User: The target is chorismate dehydratase from an Acidobacteriota bacterium.

Target sequence: MDTITRPRVSVVKYLNTAPLIWGMLKGDQQGKYHLDFTTPAKCADDLGRREAAVGIVPSIEYQRLDRLRVLPGCSIASKGAVKSVLLLSKVPVERVETVALDNSSRTSAALVRVLLQKFYSRPVSMTSADPEPRKMLLHADAALLIGDPALTFDGQGVMVYDLAAEWKKFTGLPFVFAVWAGHEDADLNRFCADFEASRDYGLAHIDDIACYYAPRLGLAPQAVKVYLKENIDYSLDEENRRGLELFYRLAHEIGIIPGAKAVQFACE

Starting nanobody: QVQLVESGGGLVRTGGSLRLSCAASGSSASFLYTKWYRQAPGLQREWIATINRFNFTAYASSVEGRFTGSRENEETVYLYLNNLEPEDTAVYYCEVRIKHREEDYWGQGTQVTVSS

Structure prediction before any mutation:
Amino acid sequence: MDTITRPRVSVVKYLNTAPLIWGMLKGDQQGKYHLDFTTPAKCADDLGRREAAVGIVPSIEYQRLDRLRVLPGCSIASKGAVKSVLLLSKVPVERVETVALDNSSRTSAALVRVLLQKFYSRPVSMTSADPEPRKMLLHADAALLIGDPALTFDGQGVMVYDLAAEWKKFTGLPFVFAVWAGHEDADLNRFCADFEASRDYGLAHIDDIACYYAPRLGLAPQAVKVYLKENIDYSLDEENRRGLELFYRLAHEIGIIPGAKAVQFACE
Amino acid sequence: QVQLVESGGGLVRTGGSLRLSCAASGSSASFLYTKWYRQAPGLQREWIATINRFNFTAYASSVEGRFTGSRENEETVYLYLNNLEPEDTAVYYCEVRIKHREEDYWGQGTQVTVSS
Repeated sequence: MDTITRPRVSVVKYLNTAPLIWGMLKGDQQGKYHLDFTTPAKCADDLGRREAAVGIVPSIEYQRLDRLRVLPGCSIASKGAVKSVLLLSKVPVERVETVALDNSSRTSAALVRVLLQKFYSRPVSMTSADPEPRKMLLHADAALLIGDPALTFDGQGVMVYDLAAEWKKFTGLPFVFAVWAGHEDADLNRFCADFEASRDYGLAHIDDIACYYAPRLGLAPQAVKVYLKENIDYSLDEENRRGLELFYRLAHEIGIIPGAKAVQFACE
Repeated sequence: QVQLVESGGGLVRTGGSLRLSCAASGSSASFLYTKWYRQAPGLQREWIATINRFNFTAYASSVEGRFTGSRENEETVYLYLNNLEPEDTAVYYCEVRIKHREEDYWGQGTQVTVSS
């Protein structure tokens, strides 16, 4: 393979990323890639600076970054409830005026803006805060909670809105949270088969993934298996692509992104 | 109580056309979206179209350009099937999300058979 250096791959540390990279950790793709684990926002920034060859990119960042190509076949998406992207609220969603969030996921922040403005007709004010729900709710009507903390959150005393379920409720389409992307000059055609094989390996070994992650997250192994198998869609099929297209259109209409360019794929 | 009824299926020759209907009966309803699926014998159910209230229509590549969905009113959606081929033979289902309801509603399906 590359006898000089291993290609660098920027990845997110969340449980839902594990199936995508399991072949790189435990399967036939071991030793082929240098995995850098970080936040969703840092993954996008590393790719923009060309510090990684491929990264798991929050889907909104595809529209903000230039000259990217998406690896086909894989994503982090949901065809219903995602469980790990929640709006926690003191009031009904129809009355939310302020939302606290951290800056780790630009796609989830964009999704909450789209949902509130386009579906609930709410002008909304966003504030940056540390990801501590009870502190966030002291100073805002609602708080955005994402990733593994959302899976373990006890929602007693607040209203809990699953943002992928809300998206499906109003659009009938899946939501794509993240895609594999790289710069067009990064020789991406060499990666597509490996990345699909790594994902296929992870999906074939969900029990092993659950065994590793469940005790570390304080979850029952069965809850982890259900989450990975039923709440997350790791494909980038036609329906997922159409959901992504609508998300970009709506984000553009409310001014989150300057335009909604068509997605350009590697390996096609 | 809301019931969904698909209709408009039947037997048609290759190259022919049909209009499928998905309509609510019983109670007044307001569709947020309608999704169309089809299922041929022995195969998994396949998504083919979504029509929603954002003037967004989406189609699977297998039917794009031949099938067109349109919203007749808040309680009825049509799917126009044109240039039909034998591989379009299937039971066609609609799935609807109704405003102020917690669950999606499904019809019982309408058979489309395309003969050579």

Model: All structures and binding effects discussed here are computed, not measured.

User: Numbering sequentially along each chain, binder Asn55 in CDR2 only grazes target Arg249. Does N55W improve binding?

Model: Yes, a predicted improvement, and this design becomes the parent sequence. Trp55 rests against target Phe170 and Leu250, and binder Asn52 gains a hydrogen bond to the backbone of that phenylalanine. The large ring probably covers a hydrophobic patch that asparagine leaves open.

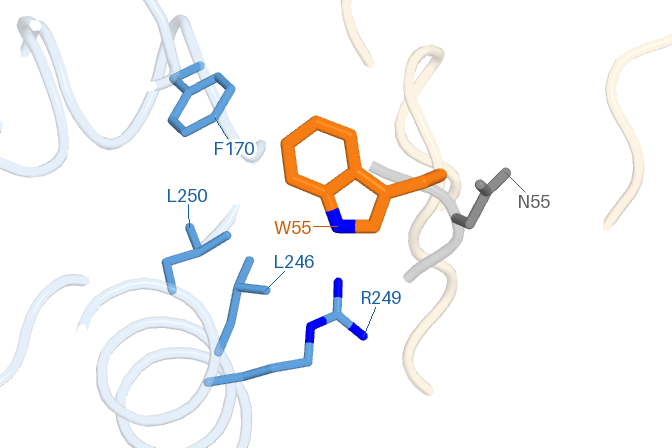
N55W, with the old side chain gray, the new one orange, and target Phe170, Leu246, Arg249 and Leu250 blue. Only one of the repeated predictions is pictured each time, with dashes for its possible hydrogen bonds; a bond that most other predictions lack is treated as absent in the text.

User: In CDR1, Tyr33 touches target Lys168, Lys169 and Gly172. In CDR2, Ala58 touches target Leu173 and Arg242, and the Tyr59 backbone hydrogen-bonds to that arginine. CDR3's Asp104 pairs with target Lys168. Is combining Y33A, A58P, Y59D and D104T favourable or unfavourable?

Model: Strongly unfavourable, by prediction. No reliable bound arrangement emerges, so there are no new contacts to read. Losing the ring at 33 or constraining the backbone with proline could contribute, but no single edit can be blamed.

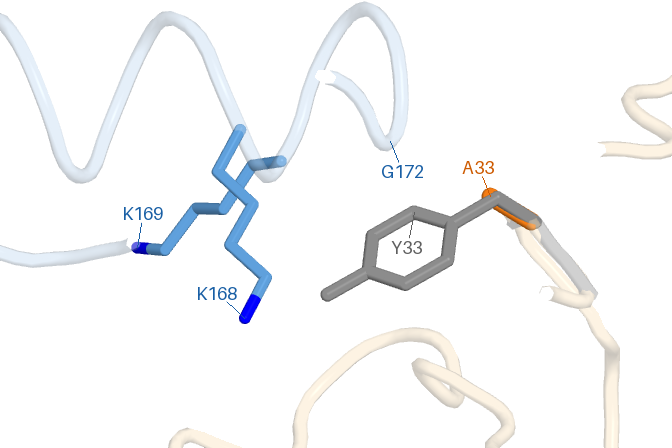
Y33A laid onto the parent's pose, beside target Lys168, Lys169 and Gly172.

User: Tell me whether Y33I alone, replacing the ring against target Lys168, Lys169 and Gly172, affects binding.

Model: It seems to: predicted binding weakens sharply. Ile33 touches target Thr171 and Gly172 but neither lysine, and binder Asn52 loses its hold on target Thr171. A flat ring probably supports the lysines' long carbon chains better than a short, branched side chain can.

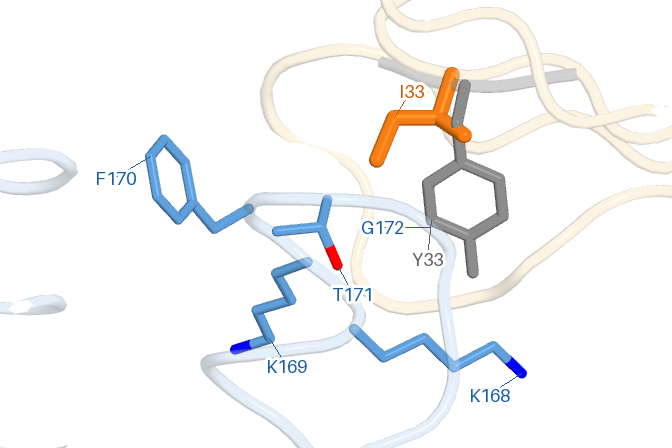
Y33I with target Lys168, Lys169, Phe170, Thr171 and Gly172.

User: CDR2's Phe54 touches target Phe170, and CDR3's Arg97 lies against target Lys169. Binder Thr57 and Glu103, in CDR2 and CDR3, make no lasting contact. How do F54I, T57E, R97F and E103R together change binding?

Model: They boost predicted binding, and all join the parent sequence. Ile54 reaches target Leu246 and Leu250 as well as Phe170, and the Glu57 backbone hydrogen-bonds to target Arg242. Phe97 keeps the contact with target Lys169, while binder Arg103 stays unengaged. Fuller hydrophobic packing and less repulsion between positive charges are plausible reasons, though neither is isolated.

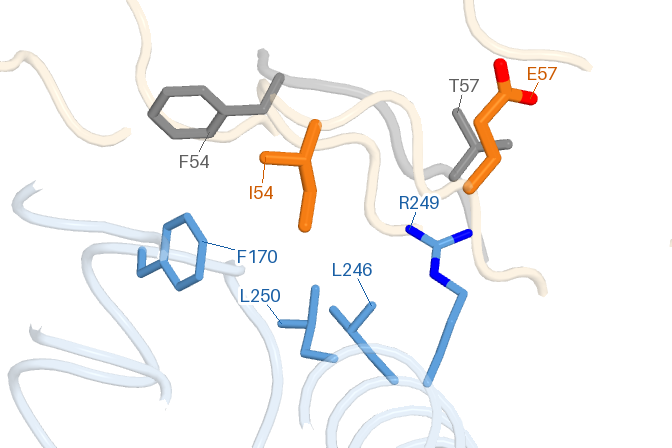
F54I and T57E with target Phe170, Leu246, Arg249 and Leu250.

User: In this parent sequence, binder Trp55 no longer has a steady target contact. Does W55D represent an improvement?

Model: Yes, a computed improvement, and Asp55 is carried forward. The backbones of binder Asp55 and Ile54 now hydrogen-bond to target Arg249. With Ile54 covering the hydrophobic patch, tryptophan may be redundant, and a small acidic residue may let the loop settle near the arginine.

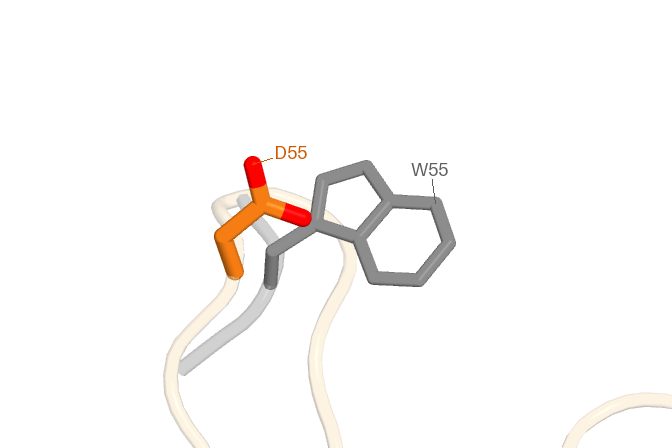
W55D, with no target residue close enough to draw.

User: CDR3's Glu95 forms a salt bridge with target Lys168. State whether E95Q is favourable or unfavourable.

Model: Neither; it looks neutral in the predictions, so the parent sequence stands. Gln95 only brushes the lysine, and binder Leu32 loses contact with target Phe119. The bridge seems dispensable, perhaps because binder Asp104 pairs with the same lysine.

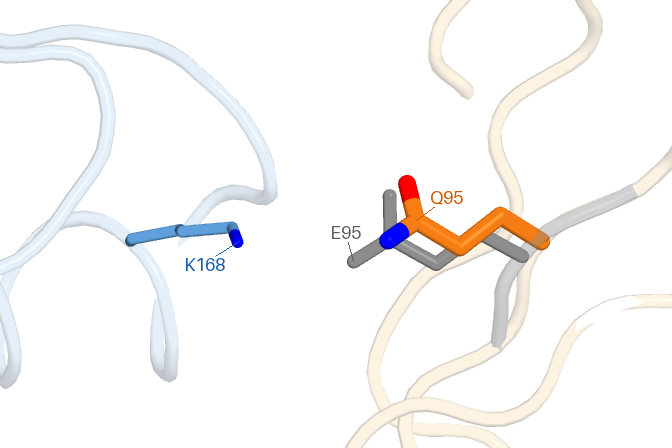
E95Q beside target Lys168.

User: CDR1's Phe31 has no stable contact with the target. Does F31M affect binding?

Model: It doesn't appear to, as modelled. Met31 also finds no partner, which probably explains why the swap matters so little.

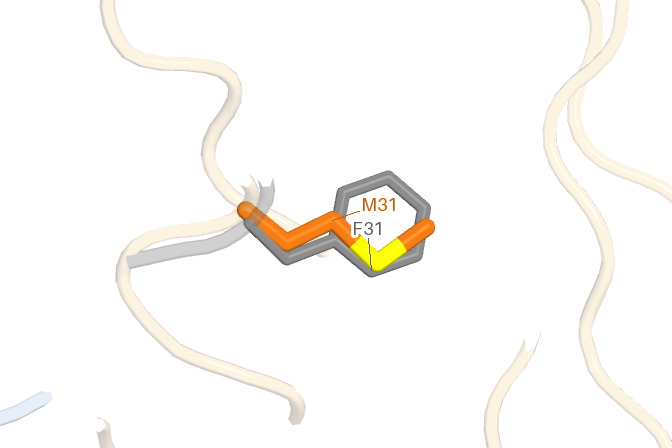
F31M, with no target residue near enough to show.

User: CDR2's Thr50 sits against target Gly172 and Leu173. Explain briefly how T50G changes binding.

Model: It erodes predicted binding. Gly50 keeps neither contact, and binder Ile54 loses its backbone bond to target Arg249, although binder Phe56 now touches that arginine. Removing the side chain probably leaves a gap against the target loop.

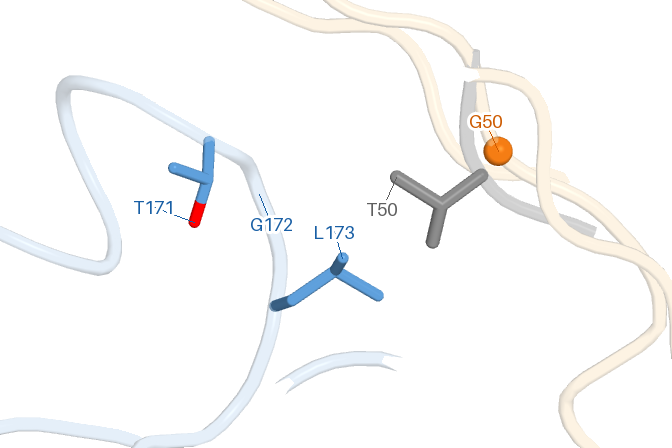
T50G with target Thr171, Gly172 and Leu173.

User: Back at binder Glu95, the salt-bridge partner of target Lys168, is E95H an improvement?

Model: No; predicted binding is neither better nor worse. His95 scarcely reaches the lysine, and binder Asp104 loses its bridge too. Compensation by Asp104 therefore cannot be the whole explanation: charge pairing with this lysine may simply add little.

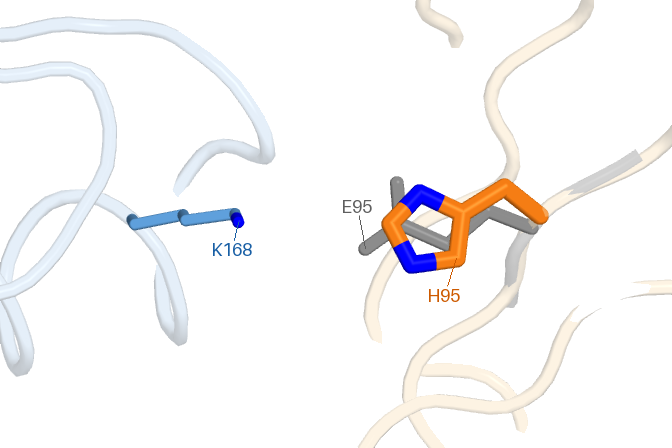
E95H beside target Lys168.

User: CDR1's Lys35 touches target Gly172 and hydrogen-bonds to its backbone, pairs with target Glu239, and sits near the like charge of target Lys168. Is K35N favourable or unfavourable?

Model: Neither, according to the predictions. Asn35 keeps the hydrogen bond but not the salt bridge, and binder Asp104 parts from target Lys168. The hydrogen bond may be what counts, or reduced repulsion may offset the losses.

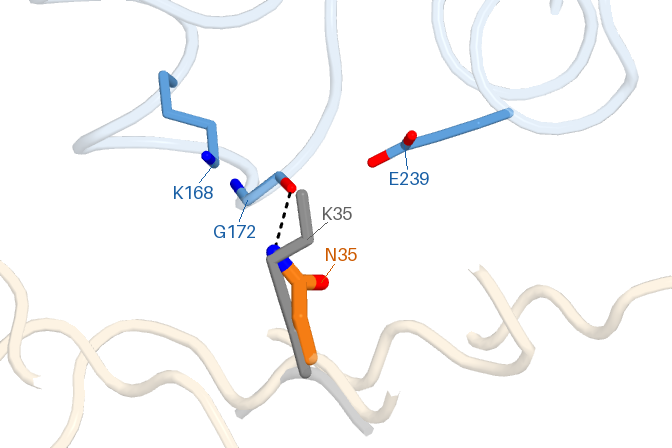
K35N with target Lys168, Gly172 and Glu239.

User: Tell me whether T50F, at the binder threonine resting on target Gly172 and Leu173, affects binding.

Model: It seems to: computed binding weakens greatly, and the binder has no dependable placement. The ring is probably too bulky. Taken with glycine, this suggests a space that needs filling but holds only a small side chain.

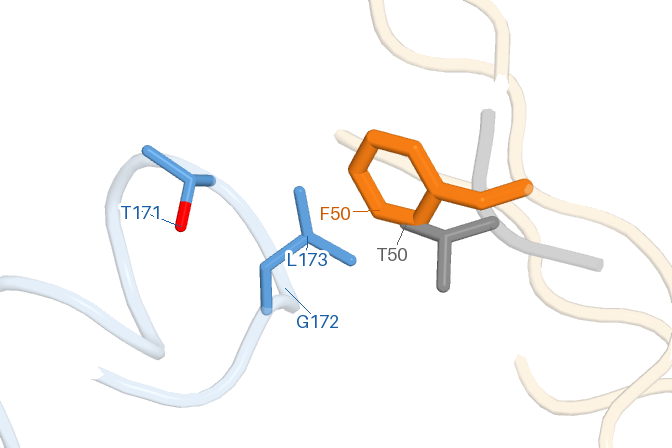
T50F with target Thr171, Gly172 and Leu173.

User: CDR1's Ser28 and Ala29 lack steady contacts, while CDR3's Glu102 and Asp104 form salt bridges with target Lys169 and Lys168, respectively. How do S28F, A29P, E102N and D104N together change binding?

Model: They leave predicted binding about as is. Asn102 hydrogen-bonds to target Lys169, the other new residues make no lasting contact, and binder Leu32 slips off that lysine. Surface salt bridges compete with water and may be worth little here, though opposing effects could cancel.

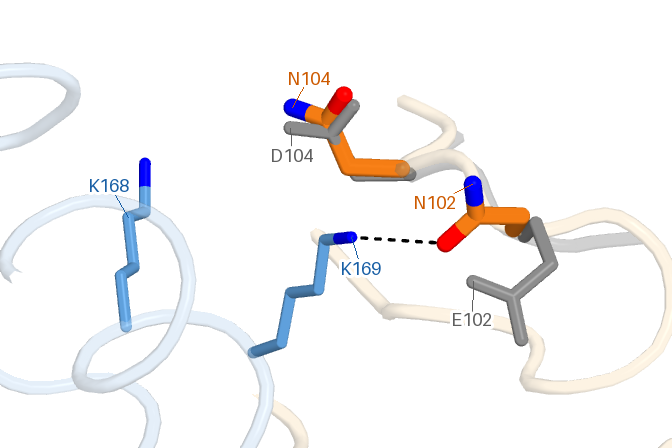
E102N and D104N with target Lys168 and Lys169.

User: CDR3's Phe97 leans on target Lys169. Does F97Y improve binding?

Model: No; it is expected to be neither better nor worse. Tyr97 keeps the contact, while binder Glu102 loses its bridge to that lysine. Either ring seems to serve.

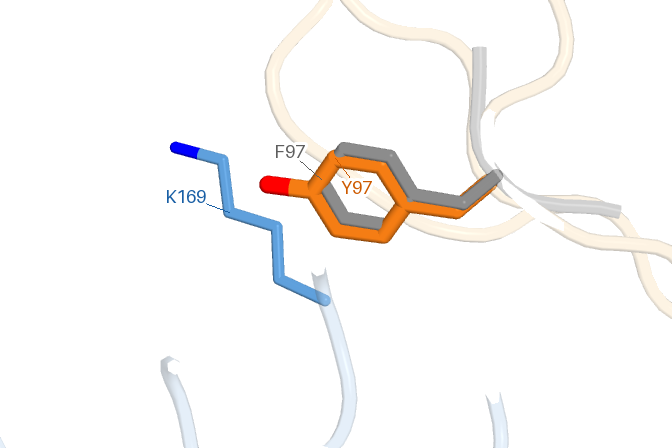
F97Y beside target Lys169.

User: In CDR2, Asn52 touches target Thr171 and hydrogen-bonds to its backbone, and Ile54 contacts target Phe170, Leu246 and Leu250. The binder backbone bonds to target Arg249 at Ile54 and Asp55, and to target Arg242 at Tyr59. Is combining N52I, I54V, D55L and Y59M favourable or unfavourable?

Model: Very unfavourable in the predictions, with no trustworthy complex to inspect. Isoleucine cannot make asparagine's side-chain hydrogen bond, and valine offers less packing surface than isoleucine, but the effects of these edits cannot be separated.

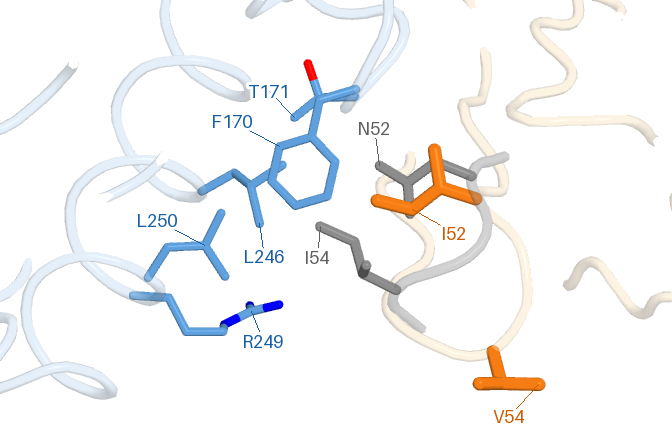
N52I and I54V with target Phe170, Thr171, Leu246, Arg249 and Leu250.

User: Binder Tyr33 now lies along target Lys168, Lys169, Thr171 and Gly172. Does Y33F affect binding?

Model: It doesn't appear to, by prediction. Phe33 keeps those contacts except Thr171, and binder Leu32 leaves target Phe119. Compared with the large loss from isoleucine, this suggests that the ring matters and the hydroxyl is optional.

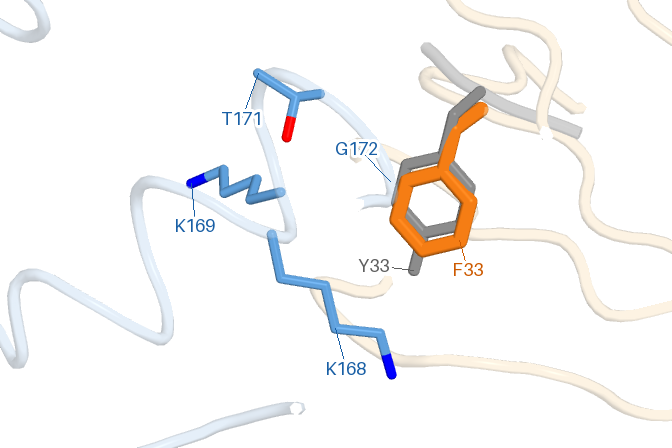
Y33F with target Lys168, Lys169, Thr171 and Gly172.

User: CDR2's Arg53 has no consistent target partner. Explain how R53F changes binding.

Model: It leaves modelled binding about the same. Phe53 meets target Phe119 and Phe170, while target Arg249 gains contact with binder Phe56 but loses its bond to the binder's Ile54 backbone. The gains and the loss may balance.

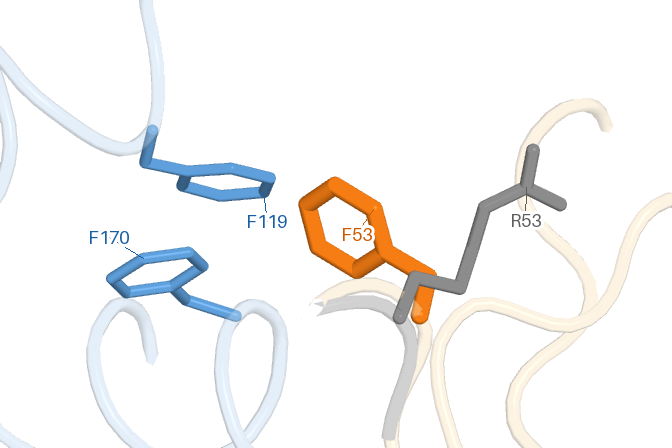
R53F with target Phe119 and Phe170.

User: Which design is best overall?

Model: The one produced by W55D, whose predicted binding is far better than the starting nanobody's, with a confidently modelled interface. Relative to the start, it carries F54I, N55D, T57E, R97F and E103R.

Its sequence: QVQLVESGGGLVRTGGSLRLSCAASGSSASFLYTKWYRQAPGLQREWIATINRIDFEAYASSVEGRFTGSRENEETVYLYLNNLEPEDTAVYYCEVFIKHRERDYWGQGTQVTVSS

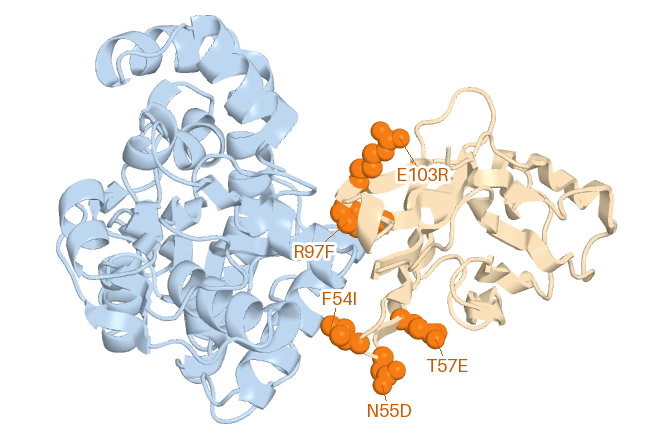
The final complex, with the target pale blue, the binder pale orange and side chains that differ from the start as orange spheres.

User: What does this target want from a binder?

Model: Along target Lys168 to Leu173, the predictions favour an aromatic ring at binder position 33 and a small side chain, such as threonine, at 50. Binder positions 35 and 52 donate hydrogen bonds to that stretch's backbone, with lysine or asparagine serving at 35.

Around target Phe170, Leu246, Arg249 and Leu250, they favour a hydrophobic residue such as isoleucine at binder position 54, with aspartate beside it at 55. Phenylalanine or tyrosine at binder position 97 suits target Lys169, although the gains at 54 and 97 appear only in a combined design.

Individual salt bridges to the target's lysines look negotiable, and extra contacts do not guarantee stronger predicted binding. The predictions argue against removing the ring at 33, putting glycine or a bulky ring at 50, and changing 52, 54, 55 and 59 together to other hydrophobic residues.